Student: What is the target, and where does the binder sit?

Tutor: It is a DUF2004 domain-containing protein from Pedobacter. The site is an acidic surface of helices, strands and loops, which the minibinder meets with its first and third helices. No assay stands behind any of this: structures and effects on binding are all predictions.

Student: The target sequence is MAILKLEYQQDDYESLQEGELSAKEFLNEVLFSGSYEDISPEDEVIDILLGYHGSDGTIPEISDLELEEAEYEEDDETGKARLSYLLAYSSACAGSNSEELISELVNFKIDQESSKVVFTFIDLNTRSTVDEF

The starting binder is NRRERREERRYRRALRQVQRRFRKQFRKFRRYRRYGGSDPEELRETLREFQEAMDRLQELMRKFPDHIEELQEFLEFIEKMREELEEFAESLQ

Modelled complex:
């Protein structure tokens, strides 16, 4: 399980509450904004997603990350976002490449105290205390 | 007011498209530098994409003149990165 906290703009949050922005539009602003100079929110998401795809001598890459859908529960300000991305592996030894389109659900919650959206990425495969050592 | 928020959102969306496309290429550039080389065709494509981003920013300056300073800073950054990539590509020949 990985947790990522990303800032939102107050104007965007107010537009969400007023119904002027959909949850999908709001999360697009959160996920895909950022500086061109340094690590962006999108780069942080990509880094987490790469953590799910272990290497066995290949170098994985993620591209074409998109927000496909968002479900939002206004009462508790939580929801689910469906992300899609292209996962590619390349191997100089085999001289081959493979690509796969992945779709994943991520939980989110708006935390008004910190002005952040808290994303929870569910890791169902490989988490253990031995791996963390 | 609502009209100003919609105009500002149009600007942000247009800028975001350029930023995201540039950052994809910028990640490739960082990989090239880390490994010391790449396929020459990929390097040419990355250079072409940097130029397209600069062209797009110049168009945005015309559409959104109130944002010229921000757009100019980004343009200058891409120009700098393109020059570095060109120097890198020449060093591999």
């Amino acid at each position: 399980m990985a947790i990522l906290k990303l800032e939102y703009q107050q104007d965007d949050y107010e537009s969400l509450q007023e119904g002027e922005l959909s949850a999908k539009e709001f999360l697009n602003e959160v996920l895909f904004s950022g500086s061109y100079e340094d690590i962006s929110p999108e780069d942080e998401v990509i880094d987490i997603l790469l953590g799910y795809h272990g290497s066995d001598g290949t170098i994985p890459e993620i591209s074409d990350l998109e927000l496909e859908e968002a479900e939002y529960e206004e009462d508790d300000e939580t929801g689910k976002a469906r992300l899609s991305y292209l996962l590619a592996y390349s191997s100089a030894c085999a001289g081959s490449n493979s690509e796969e389109l992945i779709s994943e659900l991520v939980n989110f919650k708006i935390d008004q105290e910190s002005s952040k959206v808290v994303f929870t990425f569910i890791d169902l495969n490989t988490r253990s205390t031995v791996d963390e050592f | 007011n609502r009209r100003e928020r919609r105009e500002e959102r149009r600007y942000r969306r247009a800028l975001r498209q350029v930023q995201r496309r540039f950052r994809k290429q910028f990640r490739k550039f960082r990989r090239y530098r880390r490994y010391g080389g790449s396929d020459p065709e990929e390097l040419r494509e990355t250079l072409r994409e940097f130029q397209e981003a600069m062209d797009r920013l110049q168009e945005l300056m015309r559409k959104f003149p109130d944002h010229i300073e921000e757009l100019q800073e980004f343009l200058e950054f891409i120009e700098k990165m393109r020059e570095e990539l060109e120097e890198f590509a020449e060093s591999l020949q």

Each variant changes the incumbent, the best binder so far. Take R23I. Binder Arg23 hydrogen-bonds to the target's backbone at Ser35, Tyr36 and Asp38, contacts Ser40 and pairs with Asp43. How would you characterise the effect?

Tutor: Unfavourable: predicted binding suffers. No reliable pose emerges, probably because isoleucine supplies neither charge nor side-chain hydrogen bonds.

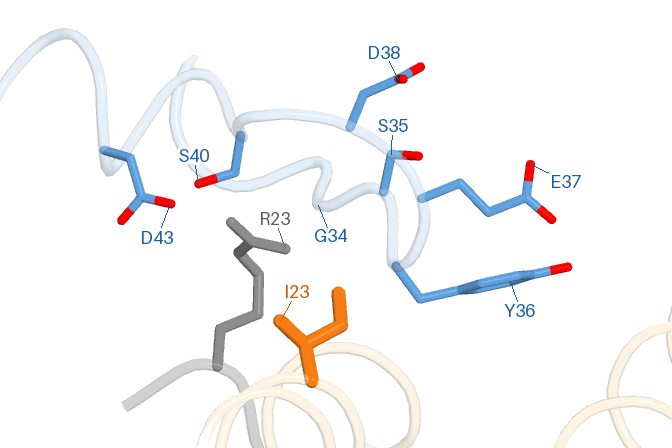
R23I beside the target's Ser35 to Asp38, Ser40 and Asp43, with the old side chain gray, the new one orange and target residues blue. These views use one predicted model apiece and draw its polar contacts as dashes; some don't hold up in repeat predictions, and the text doesn't count them.

Student: Binder Arg20 lies against target Phe32, pairs with Glu42 and Glu66, and hydrogen-bonds to the Leu65 backbone. Is R20M good or bad for binding?

Tutor: Bad, as predicted, and the placement becomes uncertain. Methionine is long and flexible too, so the missing charged tip probably matters.

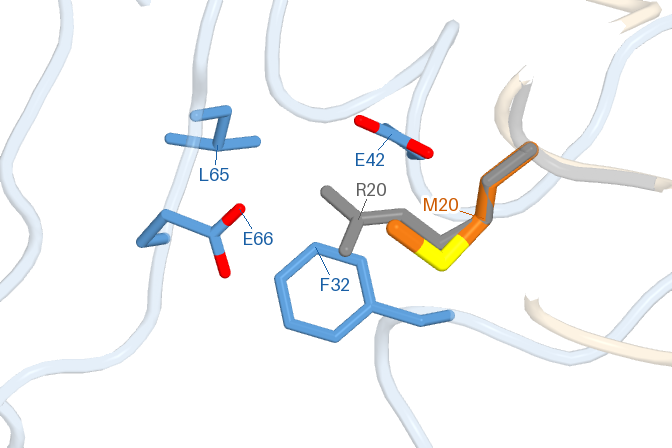
R20M, overlaid on the incumbent's pose, with target Phe32, Glu42, Leu65 and Glu66.

Student: Suppose R20Y+E73D were present, replacing that arginine and binder Glu73, which grazes target Tyr36. Would the binder be poorer?

Tutor: Yes, poorer in the model, with no dependable pose. Tyrosine cannot form salt bridges, though Asp73 may contribute.

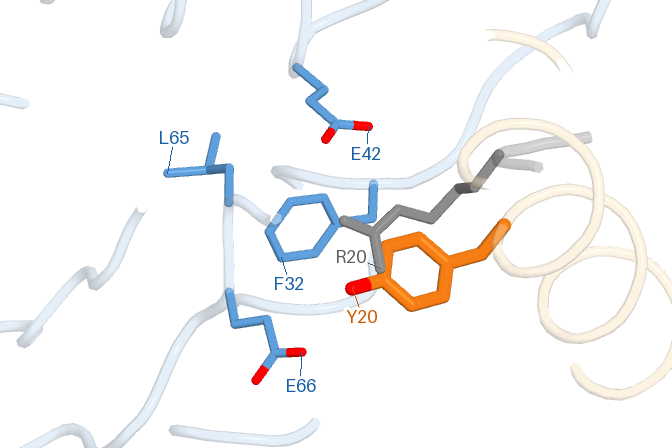
R20Y with target Phe32, Glu42, Leu65 and Glu66.

Student: Binder Arg12 pairs with target Asp12 and Glu29. Does R12S+R20E weaken binding?

Tutor: Yes, it is predicted to. The docking is unsettled. Both positive charges go, and binder Glu20 would presumably repel the target's glutamates.

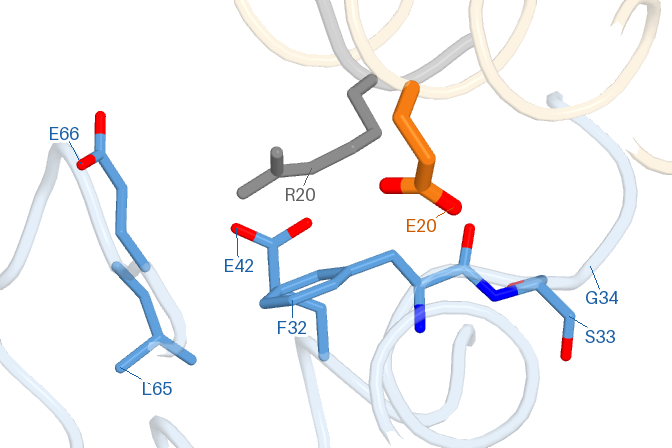
R20E with target Phe32, Glu42, Leu65 and Glu66.

Student: What is the effect of R20I, at the position facing those glutamates?

Tutor: Unfavourable: modelled binding suffers and the pose is doubtful. A branched hydrocarbon apparently cannot replace arginine's polar contacts.

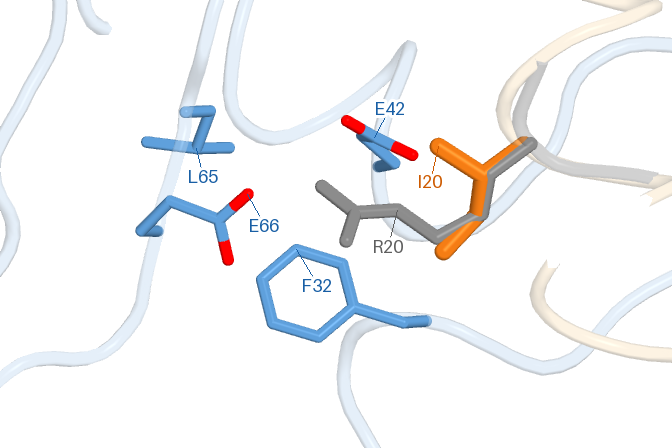
R20I, overlaid on the incumbent's pose, near target Phe32, Glu42 and Glu66.

Student: Binder Arg5 pairs with target Glu18 and Glu20. Good or bad: R5H+R20W?

Tutor: Bad, by prediction, with no trustworthy placement. Losing Arg20's charge could explain it, but His5's share is unknown.

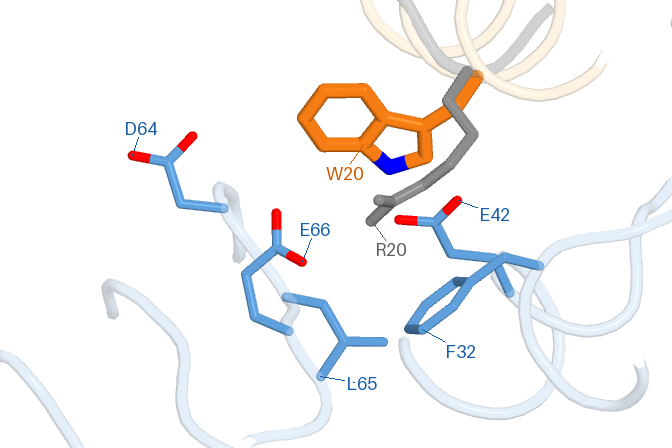
R20W, overlaid on the incumbent's pose, near target Phe32, Glu42, Asp64 and Glu66.

Student: Binder Arg31 forms a salt bridge with target Glu61. Would R31K make a poorer binder?

Tutor: No, it is predicted to be about as good. Lysine keeps that bridge, so either positive group seems to serve. The incumbent stays.

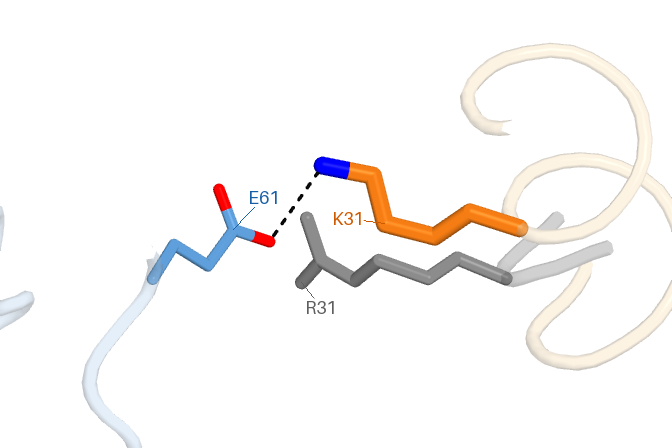
R31K with target Glu61.

Student: Does R5Y alone, replacing the partner of target Glu18 and Glu20, weaken binding?

Tutor: No, predicted binding looks unaffected, though the pose is uncertain. Those bridges may be dispensable. The change is not kept.

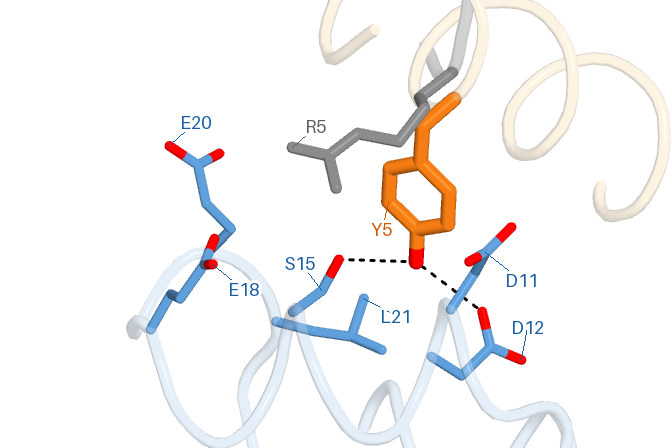
R5Y with target Asp11, Asp12, Glu18 and Glu20.

Student: Binder Arg27 pairs with target Asp43, and binder Phe77 rests against target Tyr36 and Glu37. Characterise R27I+F77Y.

Tutor: Neutral: computed binding is about the same, and neither is kept. Ile27 finds no lasting partner, while Tyr77 retains the ring's contacts. Perhaps binder Arg23 satisfies Asp43 well enough.

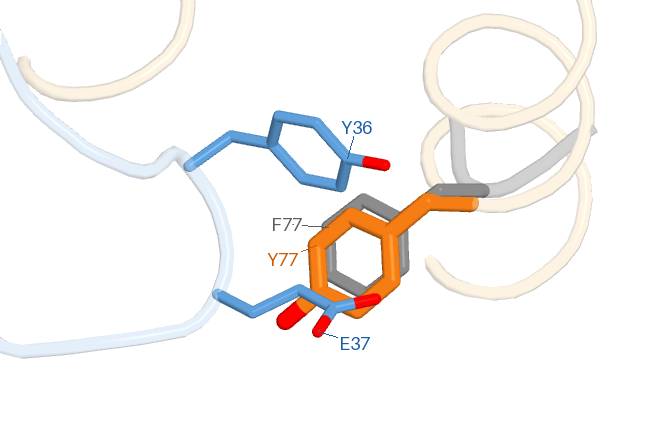
F77Y with target Tyr36 and Glu37.

Student: Binder Phe74 also leans on target Tyr36. Is F74Y good or bad?

Tutor: Good, with a large predicted gain, making this the incumbent. Tyr74 covers target Gly34, Ser35 and Tyr36. Binder Gln19 now meets Gly34, and binder Glu73 hydrogen-bonds to Tyr36. A ring with a polar hydroxyl plausibly suits this loop's exposed backbone.

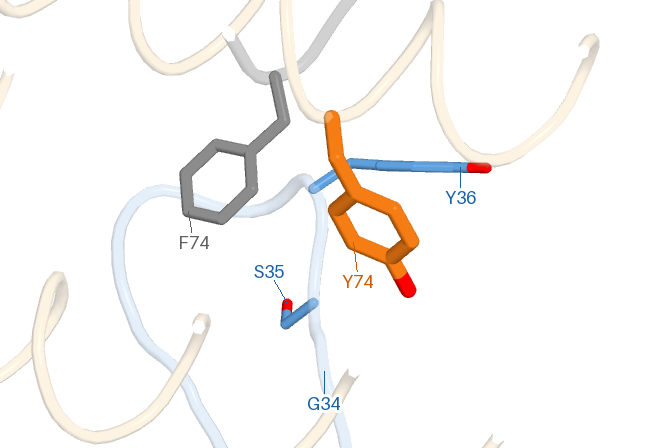
F74Y with target Gly34, Ser35 and Tyr36.

Student: Suppose R20V+R23N replaced the arginines that reach target Glu42, Glu66 and Asp43. Would the binder be poorer?

Tutor: Yes, far poorer in the prediction, with no reliable pose. Both replacements are probably too short, and both lack charge.

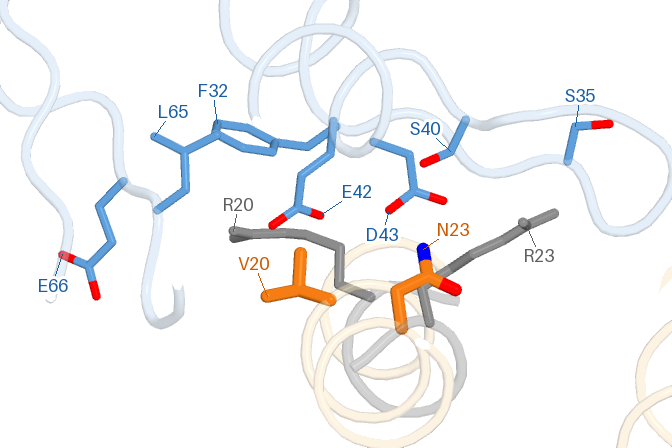
R20V+R23N with target Phe32, Ser35, Glu42, Asp43 and Glu66.

Student: Does R12E+F77L weaken binding? The old residues meet target Asp12 and Glu29, and Tyr36 and Glu37, respectively.

Tutor: Yes, greatly, the model says, and the placement is unclear. Putting an acid beside acids is a likely cause, though Leu77 is not tested separately.

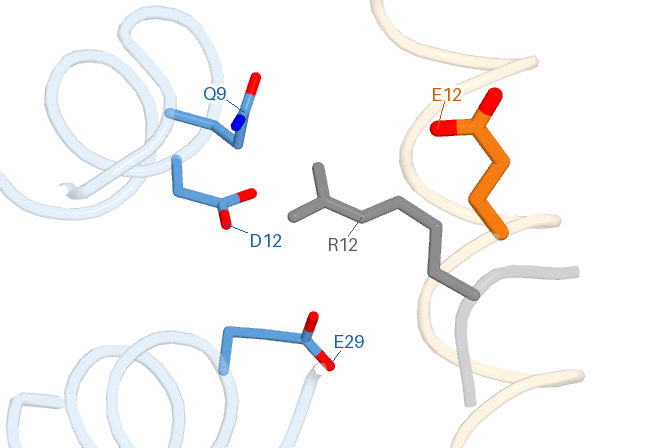
R12E with target Gln9, Asp12 and Glu29.

Student: Binder Gln19 touches target Gly34, and binder Tyr74 spans Gly34 to Tyr36. What is the effect of Q19L+Y74L?

Tutor: Very unfavourable: predicted binding suffers badly, without a convincing pose. Both polar groups and the ring disappear, and either change could be responsible.

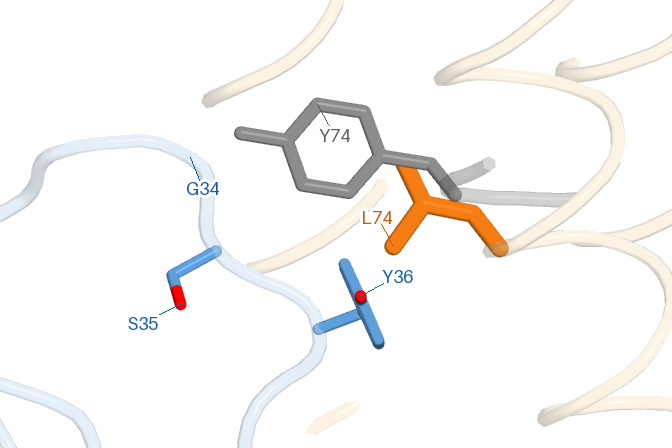
Y74L with target Gly34, Ser35 and Tyr36.

Student: Binder Arg23 now bonds to the target backbone at Ser35, Glu37 and Asp38, and binder Glu73 to Tyr36. Good or bad: R23M+E73Q?

Tutor: Very bad, as modelled, and the docking is uncertain. Methionine cannot donate arginine's hydrogen bonds, which may explain it, although Gln73 could contribute.

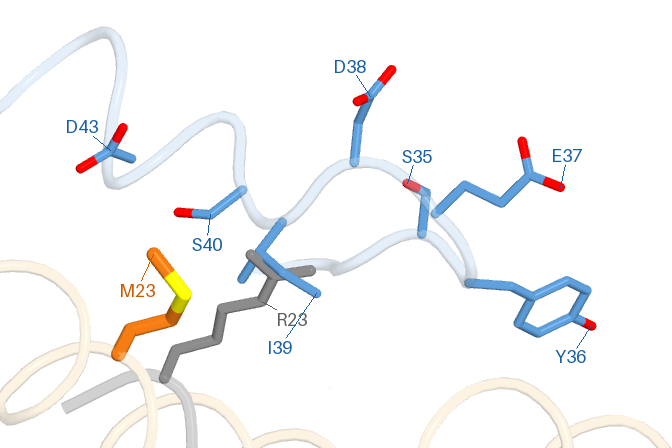
R23M with target Ser35 to Ser40 and Asp43.

Student: Suppose E73R+F77L were present, replacing two binder residues that touch target Tyr36. Would it be a poorer binder?

Tutor: No, a better one by prediction, and the new incumbent. Arg73 and Leu77 both lie against Tyr36, though the hydrogen bond from position 73 and the Glu37 contact go. Binder Gln19 and Tyr74 gain hydrogen bonds to the target backbone at Phe32 and Ser35. Added positive charge may suit this acidic surface, but neither change is isolated. Leucine's acceptance here also casts suspicion on R12E earlier.

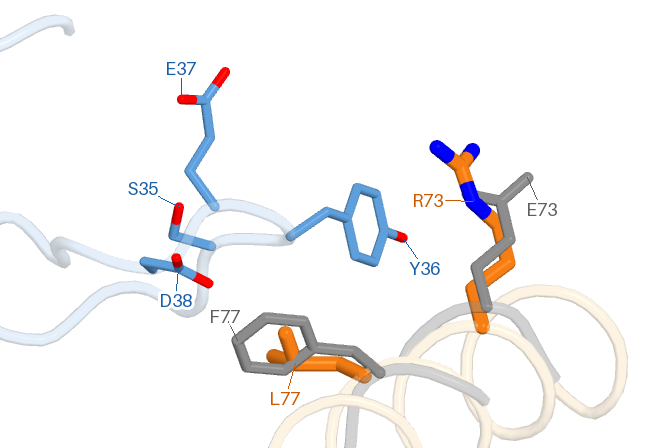
E73R+F77L with target Ser35, Tyr36, Glu37 and Asp38.

Student: Binder Arg9 pairs with target Glu20 and touches Leu21, while binder Tyr74 holds the Gly34 to Tyr36 loop. Does R9K+Y74T weaken binding?

Tutor: Yes, the predicted loss is large, with no settled pose. Lysine preserves the charge, so I suspect threonine is too small to cover the loop.

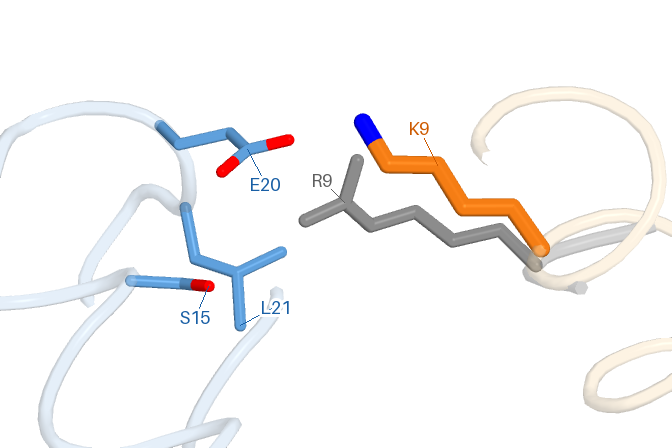
R9K, overlaid on the incumbent's pose, with target Ser15, Glu20 and Leu21.

Student: Characterise R9L+E70D, which replaces that same arginine and binder Glu70, a neighbour of target Tyr36.

Tutor: Very favourable: predicted binding improves greatly, and both changes join the incumbent. Leu9 only brushes target Asp12 and Glu29, while Asp70 touches Tyr36 and hydrogen-bonds to it. Binder Arg5 gains a bridge to target Asp12. The shorter acid may be better placed for bonding, but the credit cannot be divided.

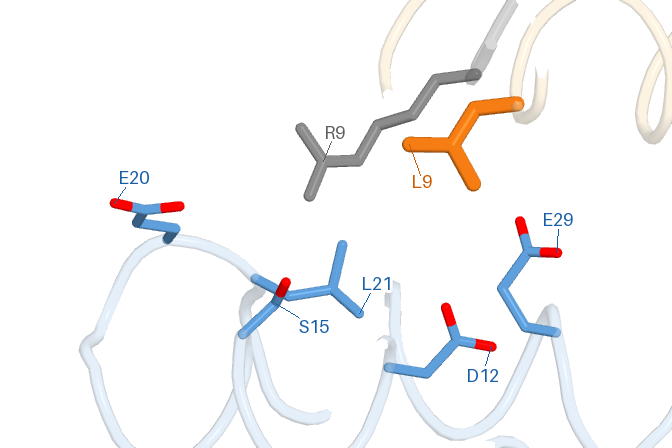
R9L with target Asp12, Glu20, Leu21 and Glu29.

Student: Binder Arg23 still engages the target's loop backbone and Asp43, and binder Met81 grazes target Asp38. Good or bad: R23F+M81K?

Tutor: Bad, according to the prediction. Phe23 rests against target Ile39 and Ser40, and Lys81 pairs with Asp38. These apparently cannot repay arginine's lost polar contacts, and binder Tyr74 loses its backbone bond too.

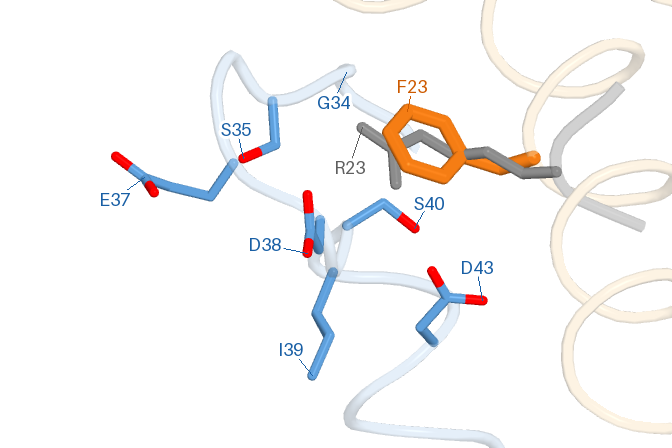
R23F with target Ser35, Asp38, Ile39, Ser40 and Asp43.

Student: Binder Arg10 has no lasting target partner. Would R10A+R23F, again replacing the loop-binding arginine, make a poorer binder?

Tutor: Yes, much poorer, as computed. Ala10 has no partner either, and Phe23 meets target Asp38 and Ser40. Binder Tyr74 loses its Gly34 contact and Ser35 bond. Arg23's absence probably hurts again, but the contacts do not clearly explain the larger loss.

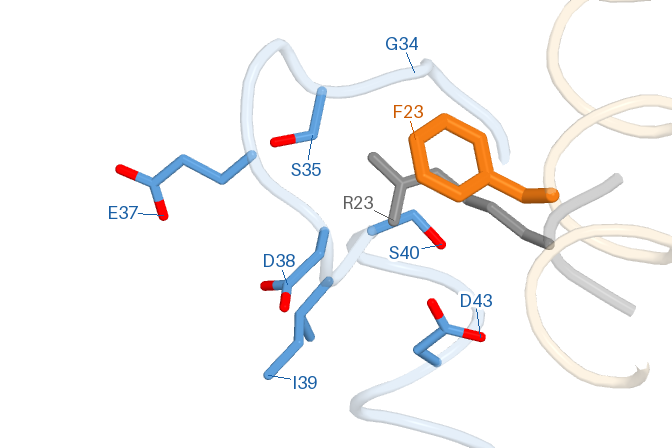
R23F with target Gly34, Ser35, Asp38, Ser40 and Asp43.

Student: Which design is best overall?

Tutor: The one carrying R9L+E70D+E73R+F74Y+L77 in place of Phe77, that is, with F77L as its fifth change. Its predicted binding is far better than the start's, and its modelled interface is confident. The sequence is NRRERREELRYRRALRQVQRRFRKQFRKFRRYRRYGGSDPEELRETLREFQEAMDRLQELMRKFPDHIEDLQRYLELIEKMREELEEFAESLQ

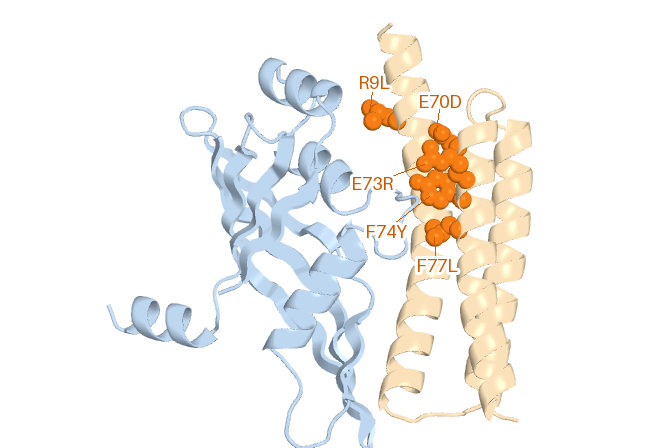
The final complex, target pale blue and binder pale orange, with side chains that differ from the start as orange spheres.

Student: So what does this target want?

Tutor: The predictions favor long, positive hydrogen-bond donors on the binder's first helix: Arg20 for target Glu42, Glu66 and the Leu65 backbone, and Arg23 for the Ser35 to Asp38 backbone and Asp43. Binder Arg12 probably belongs with them, though it is only changed in pairs. Positions 5, 9, 27 and 31 look more tolerant.

On the third helix, they favor Tyr74 across the target's Gly34 to Tyr36, with binder Asp70, Arg73 and Leu77 around Tyr36, those three being supported only in combinations. Avoid uncharged replacements at binder positions 20 and 23, acids at 12 and 20, and probably smaller side chains at 74.